Mutations in a helical minibinder against a transcriptional regulator protein

The target was a transcriptional regulator protein, possibly a single domain of it, with the sequence: MSDDVSKHPAQRIIRDKSFAKRMEVACENHPRAPSGHGRQKWVREQMAEVFHVKVSPEAVRKWFAGEARPRPKVMSQIARILEVDEAWLSLGIKPKSPPREQRKQNATAAGAVNLVAAMIQLSGGNIAFPEQDGPDLFAIVHGKQHNITVRIAEPQDKLTLSVPVNPNTLIAVLPTDRPTVYRFFRIPAETVERFGSNRGGYSELEIERRSNGVFVGEERLPEIHAFDNLEGSSNNSSAGYLHA

The starting binder had the sequence: MSEDERAFLEMVLRQYLAFLEGMGEENGVDPRVVREYERELERLIEAGDLAAAVRVARQFLREVRRARAARQ

Predicted complex (target, then binder):
């Protein structure tokens, strides 16, 4: 029995298994990354070649083992090398698009999540960013816990969103004709159940922008303005579009 | 604060500014009060005093909550 000196206390402290898994998945799906052996060396070589950054073999080993996370700048560089979204790599928000389109879409999606979080914080709510796959954001608003999924919509009149089958709190973010100004809509879970097309692990939901509101089927979505209430309001929402 | 963080906060505050009229209407805030907050919030954002802008935004939310409670 190899016994007394082969165990080191530091090897048992904390592991981020979800991050380690995402590193593995990103490498498995990368067109040029080795399958299996040599991944760690390849990542080190790409960091040096592309960004002229020296990373120790031990640092890379810890990332793949879940024993450490890269610093934010290094995380961004790794995401670029692996051709995945930084928010997905760092936070576990699952991509739905090809890797190149994913990078553009996921930068916008990460911005939408951050905007929702900031609006909640301005309203006095508490937020946390999840470390695992699933919701994009945790929030406590008026003593209620929300597991929030955020989906940003394109500016088209009709579009399809990929959403959770049974979301806790689902917020659609729609751009306006004013740069940096968005509208926010609650999509109730029963709306997803009634109108969603179930694809096994997610639903596809069609959203339609009309002159008098934003709709799923014939159901008007409640709009969120004061993020101290994430249920939204449907009574006056049509009068408020692009008001400013 | 970094330049990126400052730009993001300004974007958030401009988002909030765009919502003031809707929040006031939905909750029965006097439109004159809403316009006063809109002018002051915009002035502070344009002046780059984003800390004061955050305080004004939070003060407006208190007006919304007061008006909401009063109307039943």
């Amino acid at each position: 029995m190899s016994d007394d000196v082969s165990k080191h206390p530091a090897q048992r402290i904390i592991r981020d298994k979800s991050f380690a898994k995402r590193m593995e998945v990103a490498c498995e799906n990368h067109p040029r990354a080795p399958s299996g052996h040599g991944r760690q060396k390849w990542v080190r070589e790409q960091m040096a070649e592309v960004f002229h950054v020296k990373v120790s073999p031990e640092a890379v080993r810890k990332w793949f083992a879940g024993e450490a996370r890269p610093r934010p700048k290094v995380m961004s560089q790794i995401a670029r090398i692996l051709e995945v979204d930084e928010a997905w790599l760092s936070l576990g928000i699952k991509p739905k698009s090809p890797p190149r389109e994913q990078r553009k879409q996921n930068a916008t999606a990460a911005g939408a999540v951050n905007l929702v979080a900031a609006m909640i914080q301005l309203s006095g709510g508490n937020i946390a960013f999840p470390e695992q796959d699933g919701p994009d954001l945790f929030a406590i608003v008026h003593g209620k816990q929300h597991n929030i999924t955020v989906r940003i919509a394109e500016p088209q009149d009709k579009l399809t969103l990929s959403v959770p089958v049974n979301p806790n709190t689902l917020i659609a973010v729609l751009p306006t004709d004013r740069p940096t100004v968005y509208r926010f809509f609650r999509i109730p879970a029963e709306t997803v159940e009634r109108f969603g097309s179930n694809r096994g692990g997610y639903s596809e939901l069609e959203i339609e922008r009309r002159s008098n509101g934003v709709f799923v089927g014939e159901e008007r979505l409640p709009e969120i303005h004061a993020f101290d209430n994430l249920e939204g309001s449907s009574n006056n929402s049509s009068a408020g579009y692009l008001h400013a | 604060m970094s330049e990126d963080e400052r730009a993001f906060l300004e974007m958030v505050l401009r988002q909030y500014l765009a919502f003031l009229e809707g929040m006031g209407e939905e909750n029965g805030v006097d439109p004159r009060v809403v316009r006063e907050y809109e002018r002051e919030l915009e002035r502070l954002i344009e002046a780059g005093d984003l800390a004061a802008a955050v305080r004004v935004a939070r003060q407006f939310l208190r007006e919304v909550r007061r008006a909401r409670a009063a109307r039943q």

All structures and binding changes described here were computed, and none was measured in the laboratory.

The first design carried V12I in helix 1 of the binder, and its predicted affinity fell below that of the starting sequence. Val12 had rested against the target's Ala118, whereas the isoleucine variant could not be placed reliably on the target. The extra methylene may have crowded a close fit between helices, although no dependable structure was available to show this. The starting sequence remained the current lead.

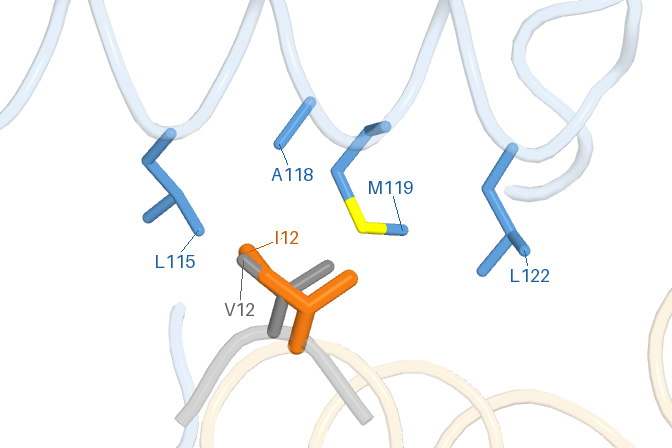
V12I near target Leu115, Ala118, Met119 and Leu122, with the old side chain in gray, the new one in orange and target residues in blue. Throughout, dashed lines are the polar contacts of just the one model drawn; the description keeps to bonds found in a majority of the models.

The next design combined E21K and E26R in helix 1 with R58Y in helix 3, and came out behind in the prediction. In the current lead, Glu21 had no stable contact, Glu26 hydrogen-bonded to target His225, and Arg58 hydrogen-bonded to the target backbone at Gln121 and Leu122. The variant's binding mode was uncertain. Disruption of those bonds was a plausible cause, but no single mutation could be blamed, and all were discarded.

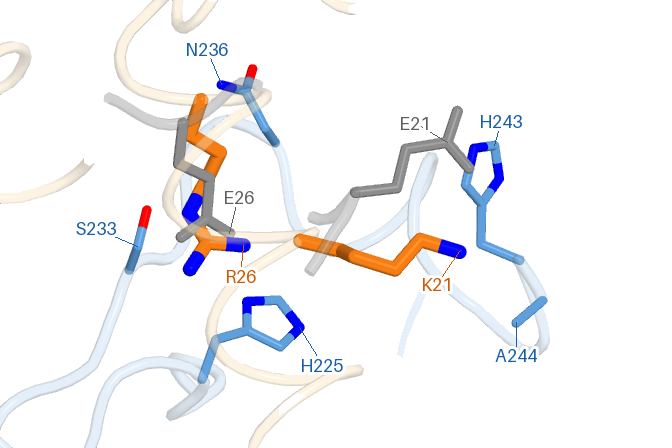
E26R and E21K, with the variant superimposed on the earlier design's pose, near target His225, Ser233, Asn236, His243 and Ala244.

Y16F, in helix 1, was predicted to stabilize the complex. Tyr16 had lain against the target's Leu122, and Phe16 kept this contact while also reaching Met119. Both partners are nonpolar, so a ring without a hydroxyl probably suited them better. This design became the current lead.

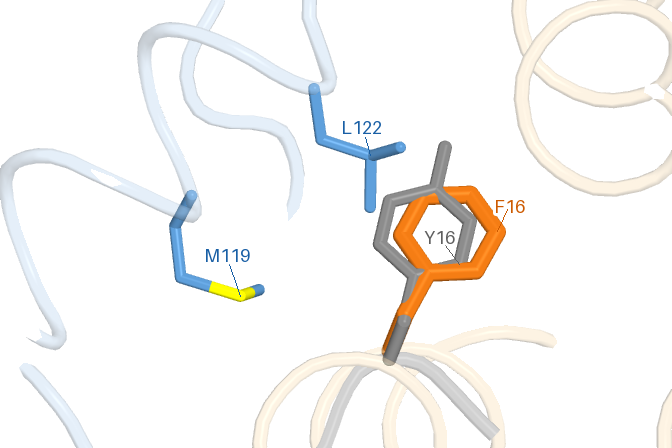
Y16F beside target Met119 and Leu122.

With Q15N in helix 1 and R58K and L61M in helix 3 added together, predicted affinity rose sharply. Gln15 had contacted target Met119, Tyr182 and Phe184, while the shorter Asn15 lay against Val181 and preserved the hydrogen bond to the Tyr182 backbone. Lys58 gave up the arginine's backbone hydrogen bonds and only grazed target Gln121 and Leu122. Met61 retained the leucine's contact with target Ser123 and extended to Asp228. The binder's Leu13 and Val54 also gained contact with Leu122, suggesting that the helices had settled differently. The benefit could not be divided among the mutations, and all three were carried forward.

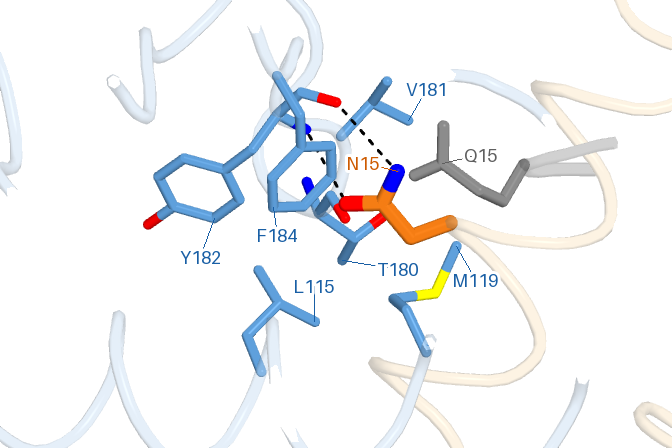
Q15N among target Leu115, Met119, Thr180, Val181, Tyr182 and Phe184.

The helix 3 mutation R68D was expected to hurt binding severely. Arg68 had formed a salt bridge with the target's Asp228, but Asp68 found no lasting partner, and binder Leu13 lost touch with target Leu122. Replacing a long cation with a short anion removed an attraction and probably introduced repulsion from the acidic loop residue. Arg68 was retained.

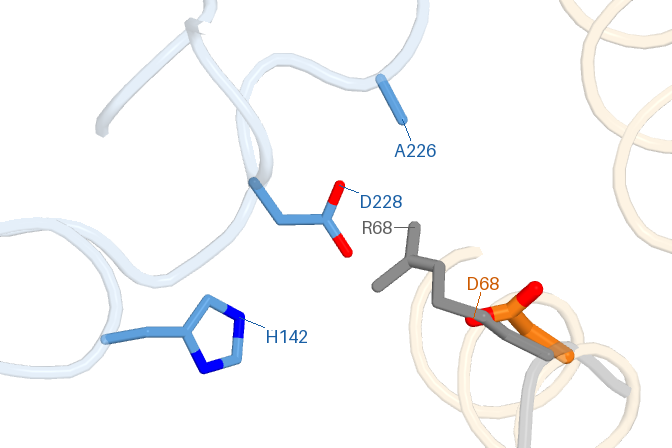
R68D near target His142, Ala226 and Asp228.

E26K, in helix 1, was also far inferior to the current lead by the score. Glu26 had hydrogen-bonded to target His225 and lain against both it and Ser233. Lys26 still touched His225 but bonded instead to the backbone of target Asn235. The binder also lost the contacts of Leu13 with Leu122 and Met23 with His225, along with a salt bridge from Arg65 to Asp228. These scattered losses suggested that a positive side chain here disturbed the wider interface, and the mutation was dropped.

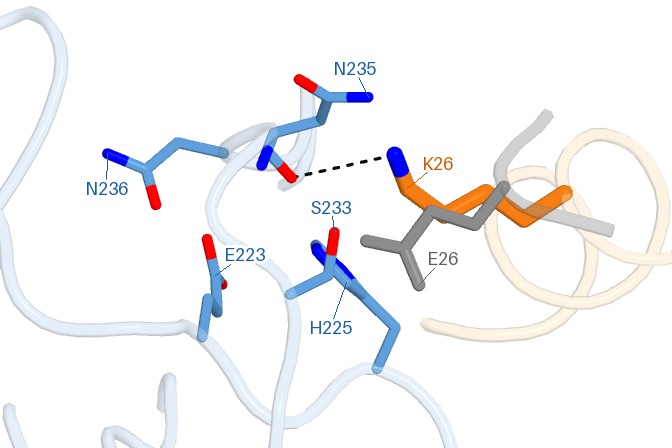
E26K near target Glu223, His225, Ser233, Asn235 and Asn236.

The reversion F16Y lowered predicted affinity. Tyrosine now touched target Met119 and Leu122 just as phenylalanine did, although binder Phe8 lost its contact with target Ala118. Reaching Met119 was therefore not enough to explain the preference for phenylalanine, and the cost of a polar hydroxyl beside nonpolar groups seemed the likelier reason. Phe16 stayed.

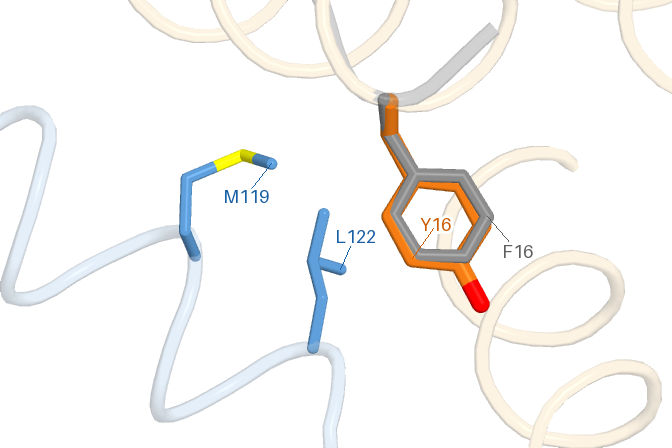
F16Y next to target Met119 and Leu122.

The design with F19N in helix 1 came out ahead in the prediction. Phe19 had been surrounded by target Met119, Phe184, His225 and Phe227. Asn19 touched only His225, but formed a hydrogen bond to its backbone. One helical turn away, binder Asn15 gained contacts with Leu115 and Met119 and a hydrogen bond to the Thr180 backbone. Binder Asn15 and Ala18 moved off Val181, and Leu13 off Leu122. Removing the bulky ring may have let helix 1 seat itself so that both small amides reached the target's main chain, outweighing the lost hydrophobic packing. This design became the current lead.

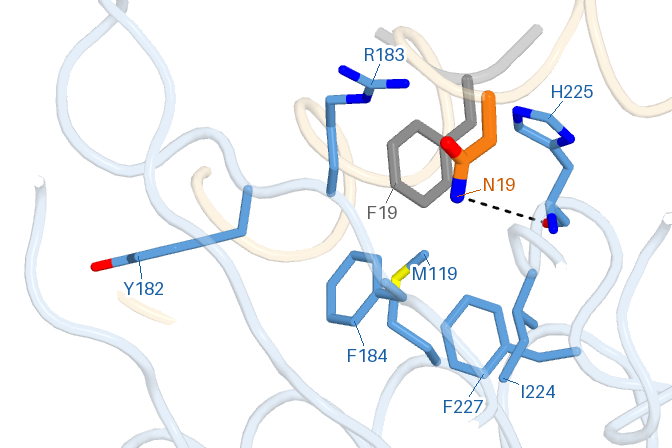
F19N among target Met119, Tyr182, Arg183, Phe184, Ile224, His225 and Phe227.

Combining E25Q in helix 1 with A57R and R65Y in helix 3 was predicted to destabilize the complex greatly. Glu25 had only brushed target Ser238, and Gln25 made no persistent contact. Arg57 kept the alanine's contact with target Leu122 and added a hydrogen bond to its backbone. Tyr65 hydrogen-bonded to target Asp228, which Arg65 had scarcely touched. However, binder Phe16 lost both Met119 and Leu122, and Lys58 lost Leu122, although Val12 gained it. The large arginine may have displaced the packing around Leu122, but it was not tested alone. The new hydrogen bonds evidently did not compensate, and none of these mutations was kept.

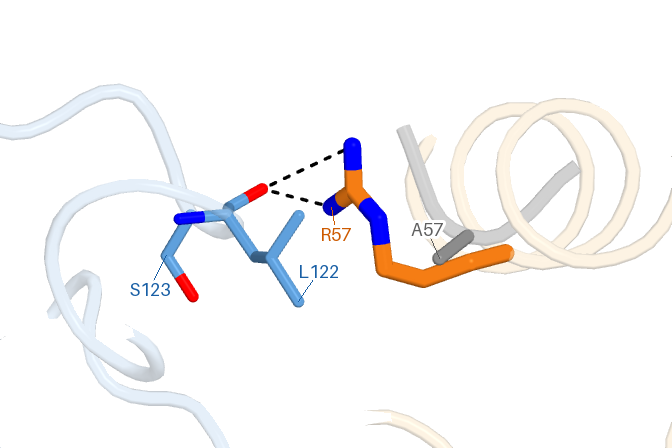
A57R beside target Leu122 and Ser123.

M11N, in helix 1, left predicted affinity essentially unchanged. Met11 had rested on target Thr180, and Asn11 kept the contact and added a hydrogen bond to it. Binder Val12 gained contact with target Leu115, and Arg65 regained its salt bridge to Asp228. Threonine offers both a methyl and a hydroxyl, which may explain why either kind of neighbor served. Met11 was retained.

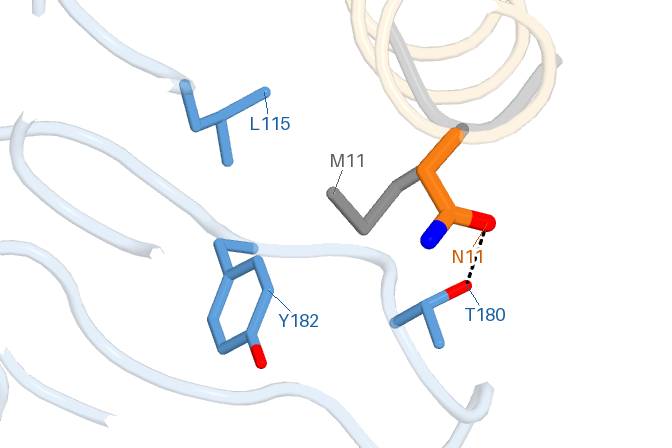
M11N near target Leu115, Thr180 and Tyr182.

The helix 1 mutation E25I came out level with the current lead in the prediction. Glu25 had been only marginally in contact with target Ser238, and Ile25 had no consistent partner, as expected for a position at the edge of the interface. The hydrogen bond from binder Asn19 to the target's His225 backbone disappeared without evident cost. The mutation was not adopted.

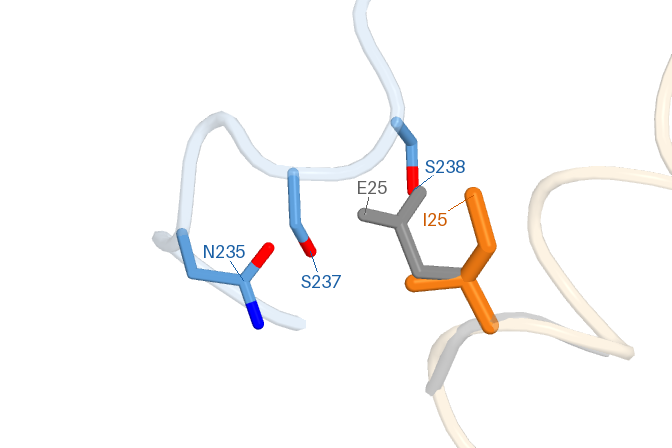
E25I near target Asn235, Ser237 and Ser238.

A design bearing N15L and E26Y in helix 1 and R68Y in helix 3 suffered a large fall in predicted affinity. In the current lead, Asn15 hydrogen-bonded to the target backbone at Thr180 and Tyr182, Glu26 bonded to His225 and Ser233, and Arg68 paired with Asp228. No trustworthy pose emerged for the variant. A leucine side chain cannot form hydrogen bonds and an uncharged tyrosine cannot form a salt bridge, so several polar anchors were probably lost at once. The design was set aside.

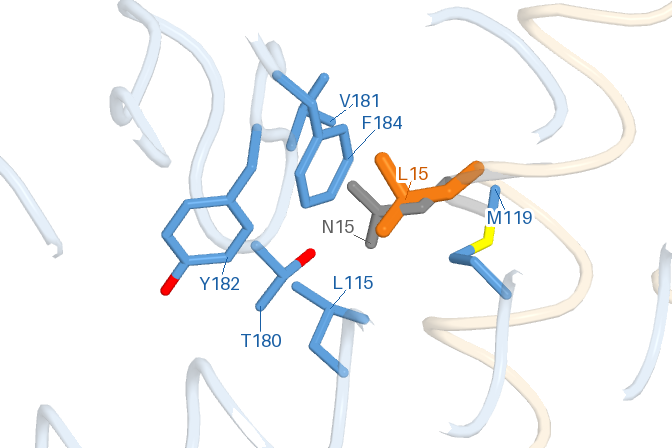
N15L among target Leu115, Met119, Thr180, Val181, Tyr182 and Phe184.

V54H, in helix 3, was neither superior nor inferior by the score. Val54 had barely reached target Leu122, whereas the larger His54 packed against it. Meanwhile, binder Asn19 lost its backbone bond to target His225, and Met61 lost contact with Asp228. The gain and losses may have offset each other, and Val54 stayed.

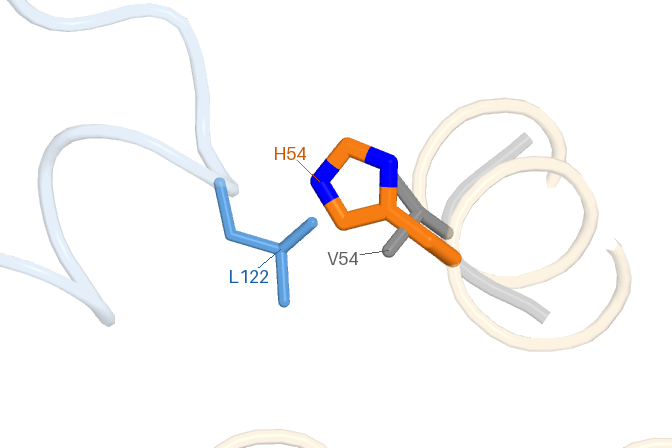
V54H beside target Leu122.

Truncation in helix 3 by M61A was expected to make little difference to binding. Met61 had touched target Ser123 and Asp228, while Ala61 touched only Ser123, and binder Arg65 came to rest on target His142. The long side chain thus appeared dispensable in this background, hinting that L61M was not the main source of the earlier gain. The current lead was kept.

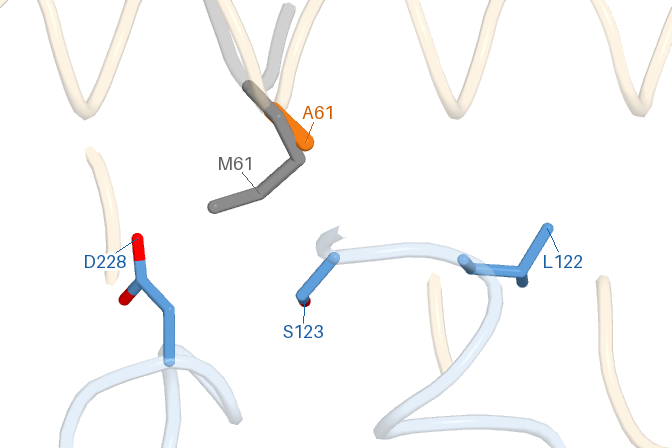
M61A near target Leu122, Ser123 and Asp228.

With E26Y alone in helix 1, predicted affinity held about steady. Tyr26 packed against target His225 and Ser233 without the glutamate's hydrogen bonds. Binder Asn19 switched from the backbone of His225 to its side chain, and binder Arg14 came close to the like-charged target Arg178. Aromatic packing may have substituted for the lost bonds, so an acid was not essential here. This also pointed to N15L or R68Y as the likelier cause of the earlier triple mutant's large decline. Glu26 was retained.

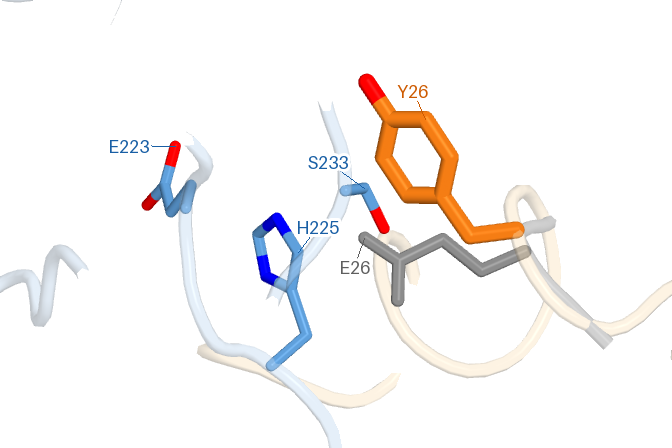
E26Y near target Glu223, His225 and Ser233.

The best design overall carried Q15N, Y16F, F19N, R58K and L61M. It came out far ahead of the starting binder in the prediction, with a confidently modelled interface, and its sequence was: MSEDERAFLEMVLRNFLANLEGMGEENGVDPRVVREYERELERLIEAGDLAAAVRVAKQFMREVRRARAARQ

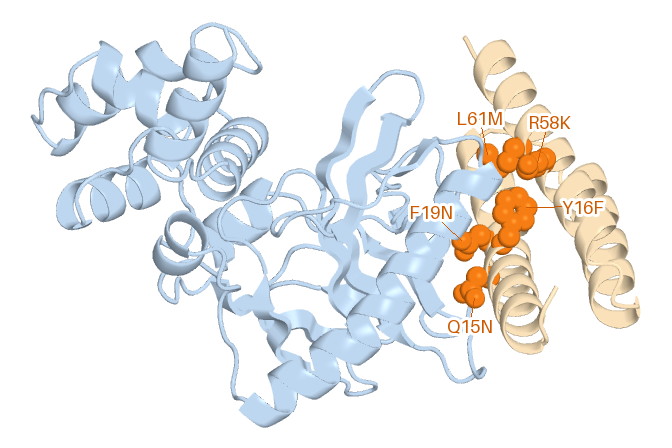
The final complex, with the target in pale blue, the binder in pale orange and side chains that differ from the start as orange spheres.

The predictions favored a binder whose helix 1 presented nonpolar Phe8, Val12 and Phe16 to the target helix spanning Asn114 to Leu122, with valine preferred to isoleucine at 12 and phenylalanine to tyrosine at 16. Ala57 and Lys58 in helix 3 completed the packing around target Leu122. Small amides were favored at binder positions 15 and 19, facing the target backbone at Thr180, Tyr182 and His225, although only Asn19 was shown to help in isolation. Binder Met23 lay against target His225 and Ala226, position 26 accepted glutamate or tyrosine beside His225 and Ser233, and Arg68 supplied a positive partner for Asp228. Binder positions 11, 25, 54 and 61 tolerated the single substitutions tried. The predictions argued against lysine at 26, an acid at 68 and, more tentatively, bulk at 57 or a nonpolar residue at 15.